Minibinder mutations against a Caldilineaceae Hpt domain

The target was an Hpt domain-containing protein from a Caldilineaceae bacterium.

Target sequence: MSKEDSDSMDKVSTDLVDAPVIDRETVDMLREMDMIADDGNLLLELVDDFLSHSAQLIEEIILYLTKQNLPELASKAHSLKGASLNIGALALFTVCDEIEVTARRHQRIDTEIQLPLLNHAYTRTTETLIEIRKRAQQGEDIDDLLG

Starting binder sequence: MKSPSFDFLRQLIQELIKKKKGNPESPEKLLDLVERLEERRKEIESRFTDYDDRDDDDDDDDDKKKKR

Predicted structure:
């Protein structure tokens, strides 16, 4: 049973998520608010709101990236950037900011470069937030998910 | 136009303050945390402005000569 457990844990552990994509200071402050507010669920509510709102935003950003509809792309990238900032999603914030700035300058966006970057940042963010939600709902420690 | 996401976080924090007003000292600590959160958000935003502008200067600090 046994020896492979150690090896398998190393193989799939956090190497795929090389660095935490969630800002520790932001989440720590949200956790402090939850502790002060006795029975607070602010962190969980913000995670749920992010996961819900970002799903539509990412679809729209991908659409407008593909069509090179720069005005709508800038608007939606701005929205996802703000949502990312709310929960401390630094990697996603950075990608969205670059997309927004480039689109507002009316510069062509290299979709073959930006789309994989956006998808990667979004996937890592949502995977981390889903794990945060799961552990927080079970009263488990989330400290190793934060950067 | 303000992003709904930015106003959303602010509204949620203010709602939490209203709903969990359990003791007077908690409002002060929550307000302090809101201010600290806003400061952190500004730090994050400012990184990208610094990012574009900063390295073009190359200030020539002492080791700039690298005489080594």
């Amino acid at each position: 049973m046994s020896k492979e457990d150690s090896d398998s844990m190393d193989k799939v552990s956090t190497d795929l998520v090389d660095a935490p994509v969630i800002d520790r200071e932001t989440v720590d402050m949200l956790r402090e608010m939850d502790m002060i507010a006795d029975d607070g669920n602010l962190l969980l509510e913000l995670v749920d709101d992010f996961l819900s709102h970002s799903a539509q935003l990412i679809e729209e950003i991908i659409l407008y990236l593909t069509k090179q509809n720069l005005p709508e792309l800038a608007s939606k990238a701005h929205s996802l950037k703000g949502a990312s900032l709310n929960i401390g999603a630094l990697a996603l914030f950075t990608v969205c900011d670059e997309i927004e700035v480039t689109a507002r300058r009316h510069q062509r966006i290299d979709t073959e470069i930006q789309l994989p970057l956006l998808n990667h940042a979004y996937t890592r963010t949502t995977e981390t937030l889903i794990e945060i939600r799961k552990r927080a709902q079970q009263g488990e420690d989330i400290d190793d998910l934060l950067g | 136009m303000k992003s709904p996401s930015f106003d959303f976080l602010r509204q949620l924090i203010q709602e939490l303050i209203k709903k969990k007003k359990g003791n007077p000292e908690s409002p002060e600590k929550l307000l302090d945390l809101v201010e600290r959160l806003e400061e952190r958000r500004k730090e994050i935003e400012s990184r990208f402005t610094d990012y574009d502008d900063r390295d073009d200067d190359d200030d020539d600090d002492d080791d700039k000569k690298k005489k080594r």

All structures were computer models, and all effects on binding were predicted from them, not measured.

1. The mutation S5H replaced a serine in the binder's N-terminal loop that only grazed target G82 and N86. Predicted binding was about the same as for the starting design, which remained the baseline. The larger histidine rested against target L85, and binder F48 picked up target L90, but these added contacts brought no evident advantage.

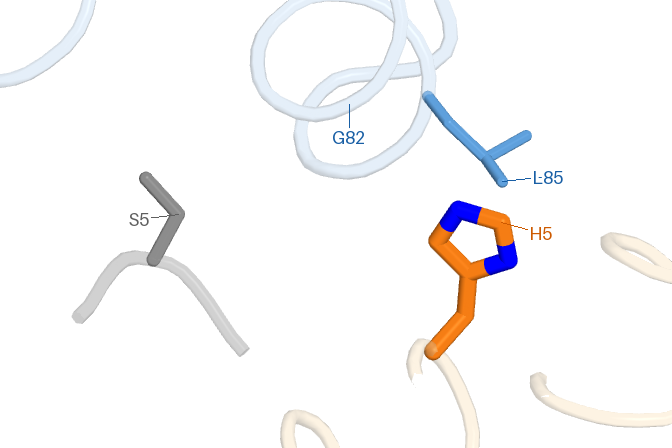
S5H near target G82 and L85, with the old binder laid onto the new pose, the old side chain in gray, the new one in orange and target residues in blue. The close-ups each come from a single predicted structure, whose polar contacts are dashed; the description keeps to bonds found in a majority of the models.

2. In the binder's first helix, L9H changed a leucine that lay against target L46 and N86. Predicted binding hardly moved, and L9 was kept. The histidine lost L46 and only brushed N86, which suggested that the interface could manage without this particular hydrophobic contact.

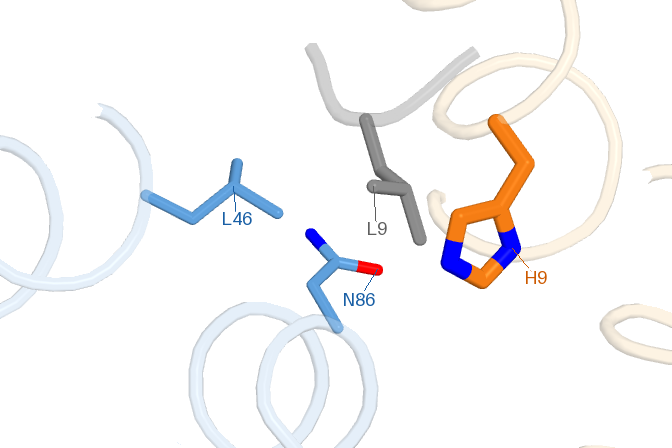
L9H beside target L46 and N86.

3. L12A and L37T altered both binder helices: L12 had contacted target L42 and L46, while L37, in the second helix, had met target T26, M29 and M33. The mutant had weaker predicted binding and was dropped. It could not be placed reliably on the target. Shortening both leucines probably removed useful hydrophobic packing, although the two effects could not be separated.

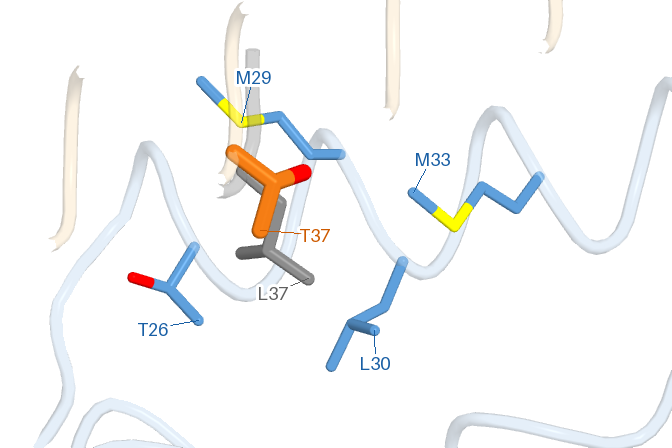
L37T among target T26, M29, L30 and M33.

4. S5A was paired with I13L. Binder S5 had lightly touched target G82 and N86, and I13, in the first helix, had leaned on target M33. With predicted binding essentially unchanged, the baseline stood. The binder shifted, leaving A5 skimming target G82, L85 and N86 and L13 without a steady partner. Target M33 gained binder L12 as a neighbor and lost binder L30, so repacking may have offset the losses.

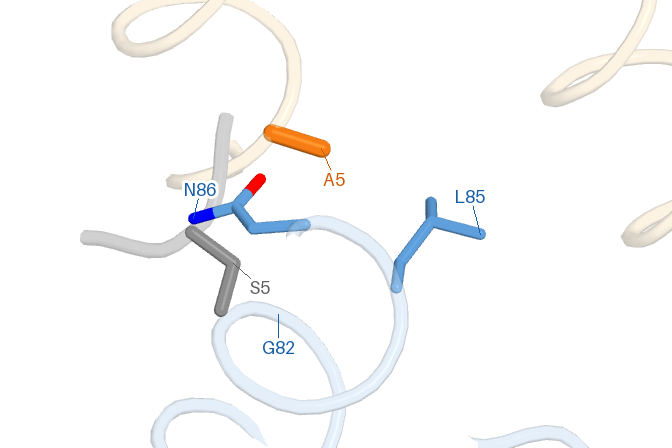
S5A near target G82, L85 and N86, with the old binder laid onto the new pose.

5. L30R put arginine in place of a second-helix leucine that sat against target M33 and I36. Predicted binding weakened, so the leucine stayed. No dependable bound arrangement emerged. A likely reason was that methionine and isoleucine offer a nonpolar surface, with little to compensate a charged group for the water it must shed.

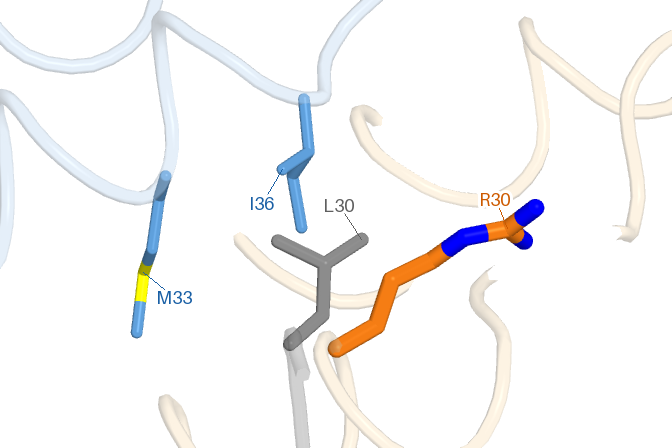
L30R beside target M33 and I36.

6. Further along the second helix, R40H replaced an arginine that formed salt bridges with target D23 and E25 and lay along E25 and M29. Predicted binding was stronger, and this mutant became the baseline. The histidine hydrogen-bonded to target D23 and nestled against E25, T26 and M29. Elsewhere, binder I13 gained target L42, while binder L37 lost target T26 and binder E45 lost target F93. A compact ring that still offered a hydrogen bond may have fitted this acidic patch better than a long, flexible chain.

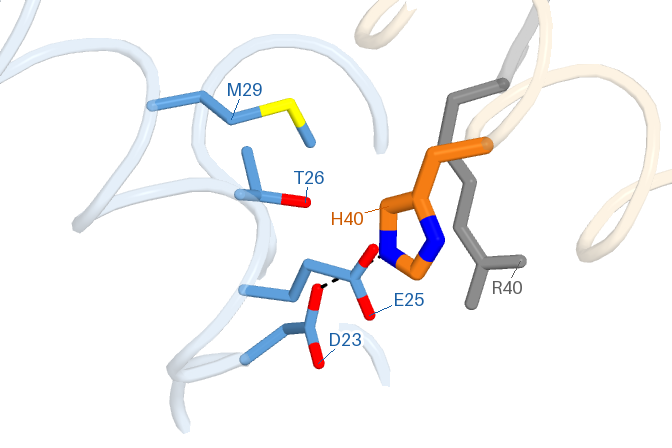
R40H among target D23, E25, T26 and M29.

7. L33V and F48E came together. Binder L33, in the second helix, had touched target E32 and M33, and F48, in the following loop, had rested on target F93 and T94. The pair strengthened predicted binding, and both were carried forward. V33 kept the leucine's partners and also met target M29. E48 formed a salt bridge with target K81 and lay against F93 and D97, while binder I13 lost target L42. The new charge pair may have outweighed repulsion from D97, but neither mutation was tested alone.

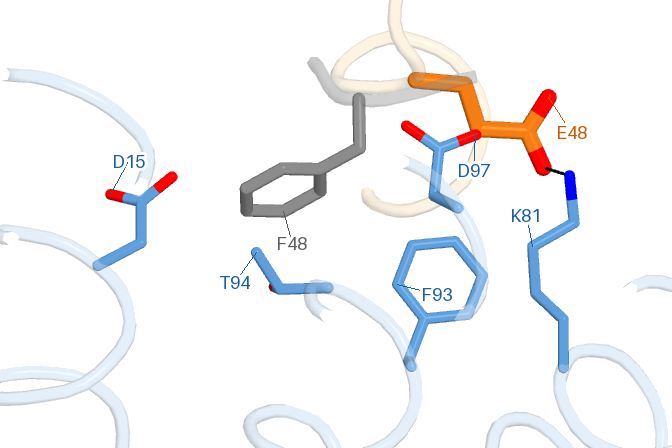
F48E with target K81, F93, T94 and D97.

8. R36Y exchanged a second-helix arginine, salt-bridged to target E32, for tyrosine. Binding was predicted to be much weaker, and the mutation was discarded. The model found no convincing placement for this binder. Tyrosine cannot supply the positive charge that paired with the glutamate, and its rigid ring may also have fitted poorly.

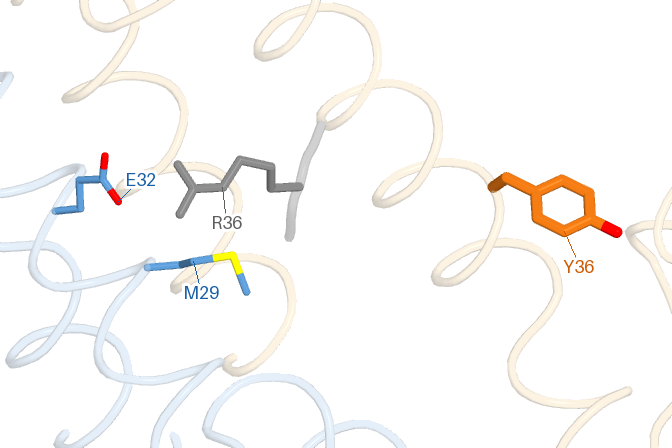
R36Y near target M29 and E32, with the mutant laid onto the earlier design's pose.

9. F6Y added a hydroxyl to a first-helix phenylalanine that made only glancing contact with target N86. This left predicted binding much as it was, and the baseline was retained. The tyrosine had no consistent target partner, although binder L37 regained target T26. Position 6 seemed too peripheral for the hydroxyl to matter.

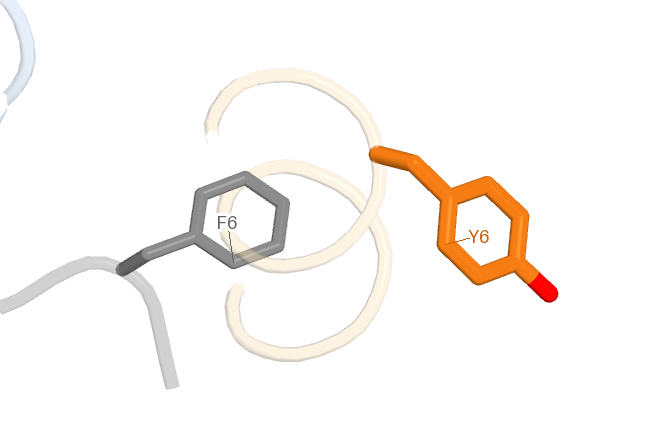
F6Y, with the old binder laid onto the new pose and no target residue close enough to be drawn.

10. At the binder's N-terminus, M1K replaced a methionine that had no lasting contact with the target. Predicted binding was neither clearly stronger nor weaker, so the mutation was not adopted. The lysine just reached target H53, and such a light touch from a probably mobile chain end would be expected to add little.

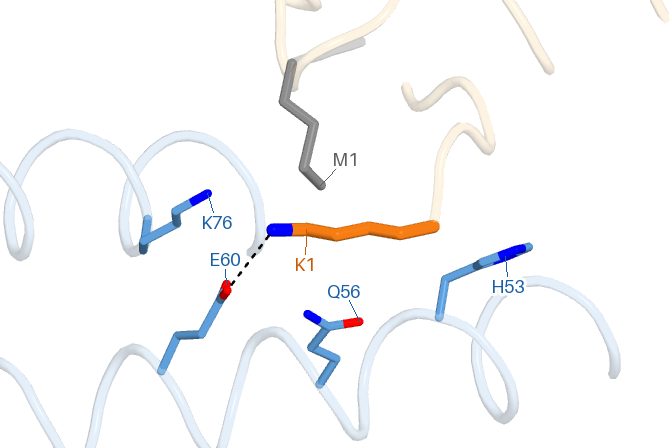
M1K with target H53, Q56, E60 and K76, the old binder laid onto the new pose.

11. L30Y and I44T changed two widely spaced residues of the second helix. Binder L30 had contacted target M33 and I36, and I44 had sat against target L85, L90 and F93. Predicted binding became far weaker, and neither mutation was kept. With no trustworthy pose, the new contacts were unknown. Tyrosine may have been too bulky for one hydrophobic patch, or threonine too small and polar for the other, or both.

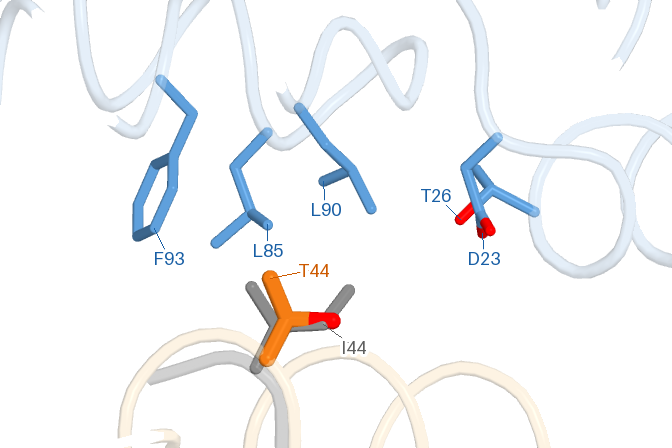
I44T with target L85, L90 and F93.

12. S5T was combined with F8L. In the baseline, binder S5 made a backbone hydrogen bond to target N86, and F8, in the first helix, lay against target L46 and D49. The mutant showed comparable predicted binding and did not replace the baseline. Both new residues preserved those contacts. A backbone bond need not depend on the side chain, and leucine apparently covered this surface about as well as phenylalanine.

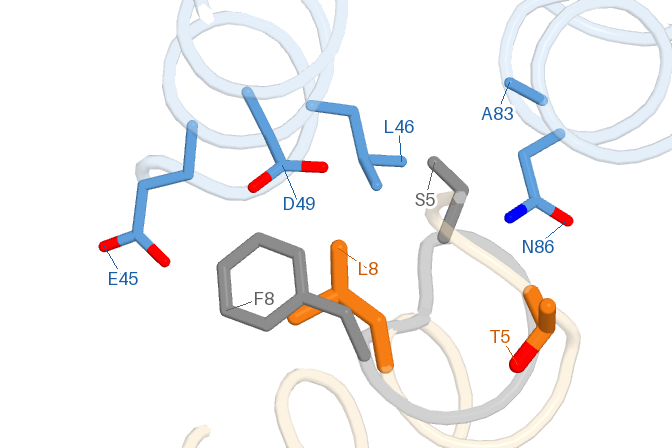
F8L and S5T with target E45, L46, D49, A83 and N86.

13. F6N and S26K altered two binder residues at the fringe of the interface: F6 had grazed target N86, and S26, in the second helix, had grazed target I36. Stronger predicted binding made this mutant the baseline. N6 still scarcely met the target, whereas K26 lay along target I36 and formed a salt bridge with D38. Binder I13 regained target L42, binder K20 gained a salt bridge to target D39, and binder H40 lost target T26. Reaching the acidic loop was a plausible benefit, though the paired mutations left the credit unresolved.

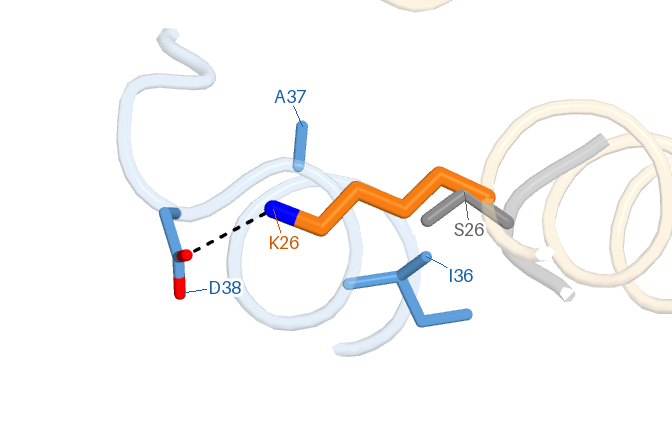
S26K beside target I36, A37 and D38.

14. K20V replaced a first-helix lysine that touched target A37, hydrogen-bonded to its backbone and formed a salt bridge with target D39. Predicted binding grew stronger, and V20 joined the baseline. Valine kept only the packing against A37. Binder K26 gained a hydrogen bond to the backbone of target I36, and binder I13 lost target L42. The contacts did not readily explain the gain, although an exposed salt bridge can be worth little once a flexible lysine has been immobilized and partly dehydrated.

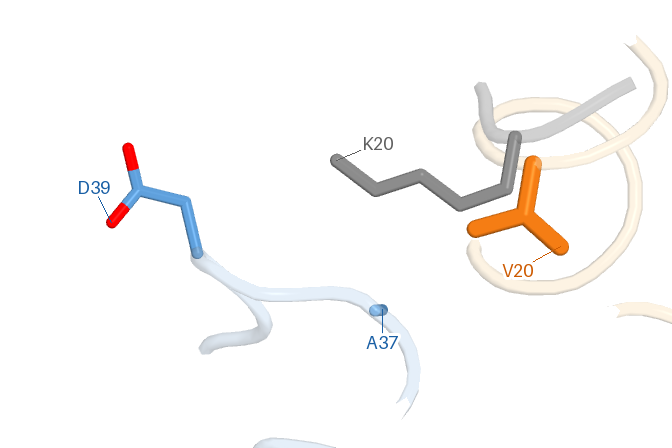
K20V beside target A37 and D39.

15. R41L and I44Y fell on neighboring turns of the second helix. Binder R41 had leaned on target L85 and hydrogen-bonded to N86, while I44 had contacted target L85, L90 and F93. The mutant was set aside with much weaker predicted binding. Its position on the target was uncertain. Leucine could not reproduce the arginine's side-chain hydrogen bonding, and tyrosine may have crowded the hydrophobic patch, so either could have contributed.

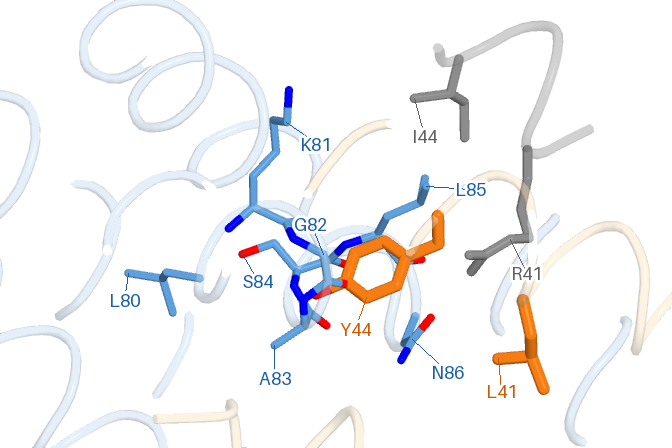
I44Y and R41L near target K81, S84, L85 and N86, with the mutant laid onto the earlier design's pose.

16. L16N was tested with I44Y. Binder L16, in the first helix, had rested against target M33 and L42, and I44 against target L85, L90 and F93. Predicted binding was far weaker, leaving the baseline in place. N16 touched only target A37, Y44 kept only target L90, and binder K26 lost its hydrogen bond to the backbone of target I36. Poorer packing at both hydrophobic patches was the likely cause, with each mutation's share unknown.

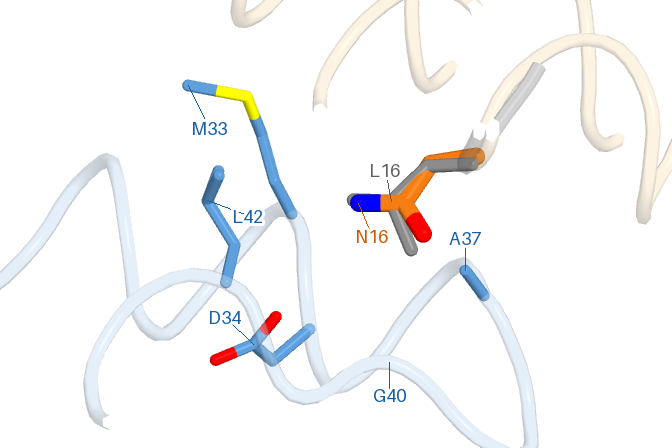
L16N among target M33, D34, A37, G40 and L42.

The best design overall was mutant 14, which carried F6N, K20V, S26K, L33V, R40H and F48E. Its predicted binding was much stronger than that of the starting design, and its interface was modelled with confidence.

Final binder sequence: MKSPSNDFLRQLIQELIKKVKGNPEKPEKLLDVVERLEEHRKEIESRETDYDDRDDDDDDDDDKKKKR

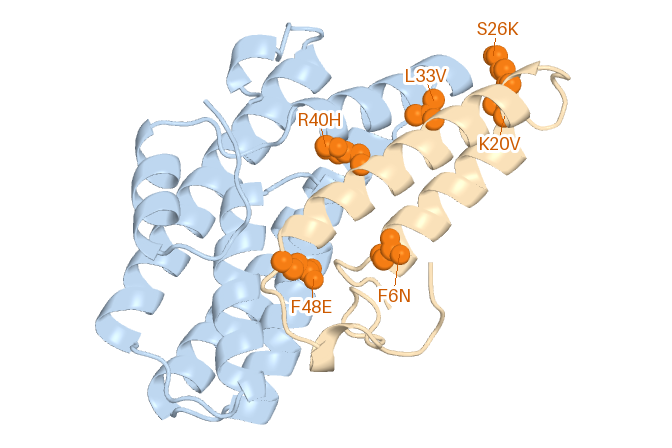
The whole final complex, with the target in pale blue, the binder in pale orange and side chains that differ from the start as orange spheres.

The predictions favored aliphatic side chains over two hydrophobic regions. Binder L12, I13, L16, L30, V33 and L37 covered the surface formed by target M29, M33, I36, L42 and L46, while binder I44 met target L85, L90 and F93. Around these regions, the favored design matched polar partners: binder K26 with target D38, binder R36 with target E32, binder H40 with target D23 and E25, binder R41 with target N86, and binder E48 with target K81. Only histidine at binder position 40 and valine at 20 were shown to strengthen predicted binding on their own, and both gave up salt bridges for a more compact side chain. Binder positions 1, 5, 6, 8 and 9 tolerated the substitutions tried, as did 13 with leucine.

The predictions argued against arginine at binder position 30 and against trading R36 for tyrosine. They also disfavored shortening binder L12 and L37 together, and every mutant that replaced I44 with threonine or tyrosine, although each of those also changed L16, L30 or R41. Overall, they favored keeping the hydrophobic core intact and adjusting side-chain size and charge around its rim.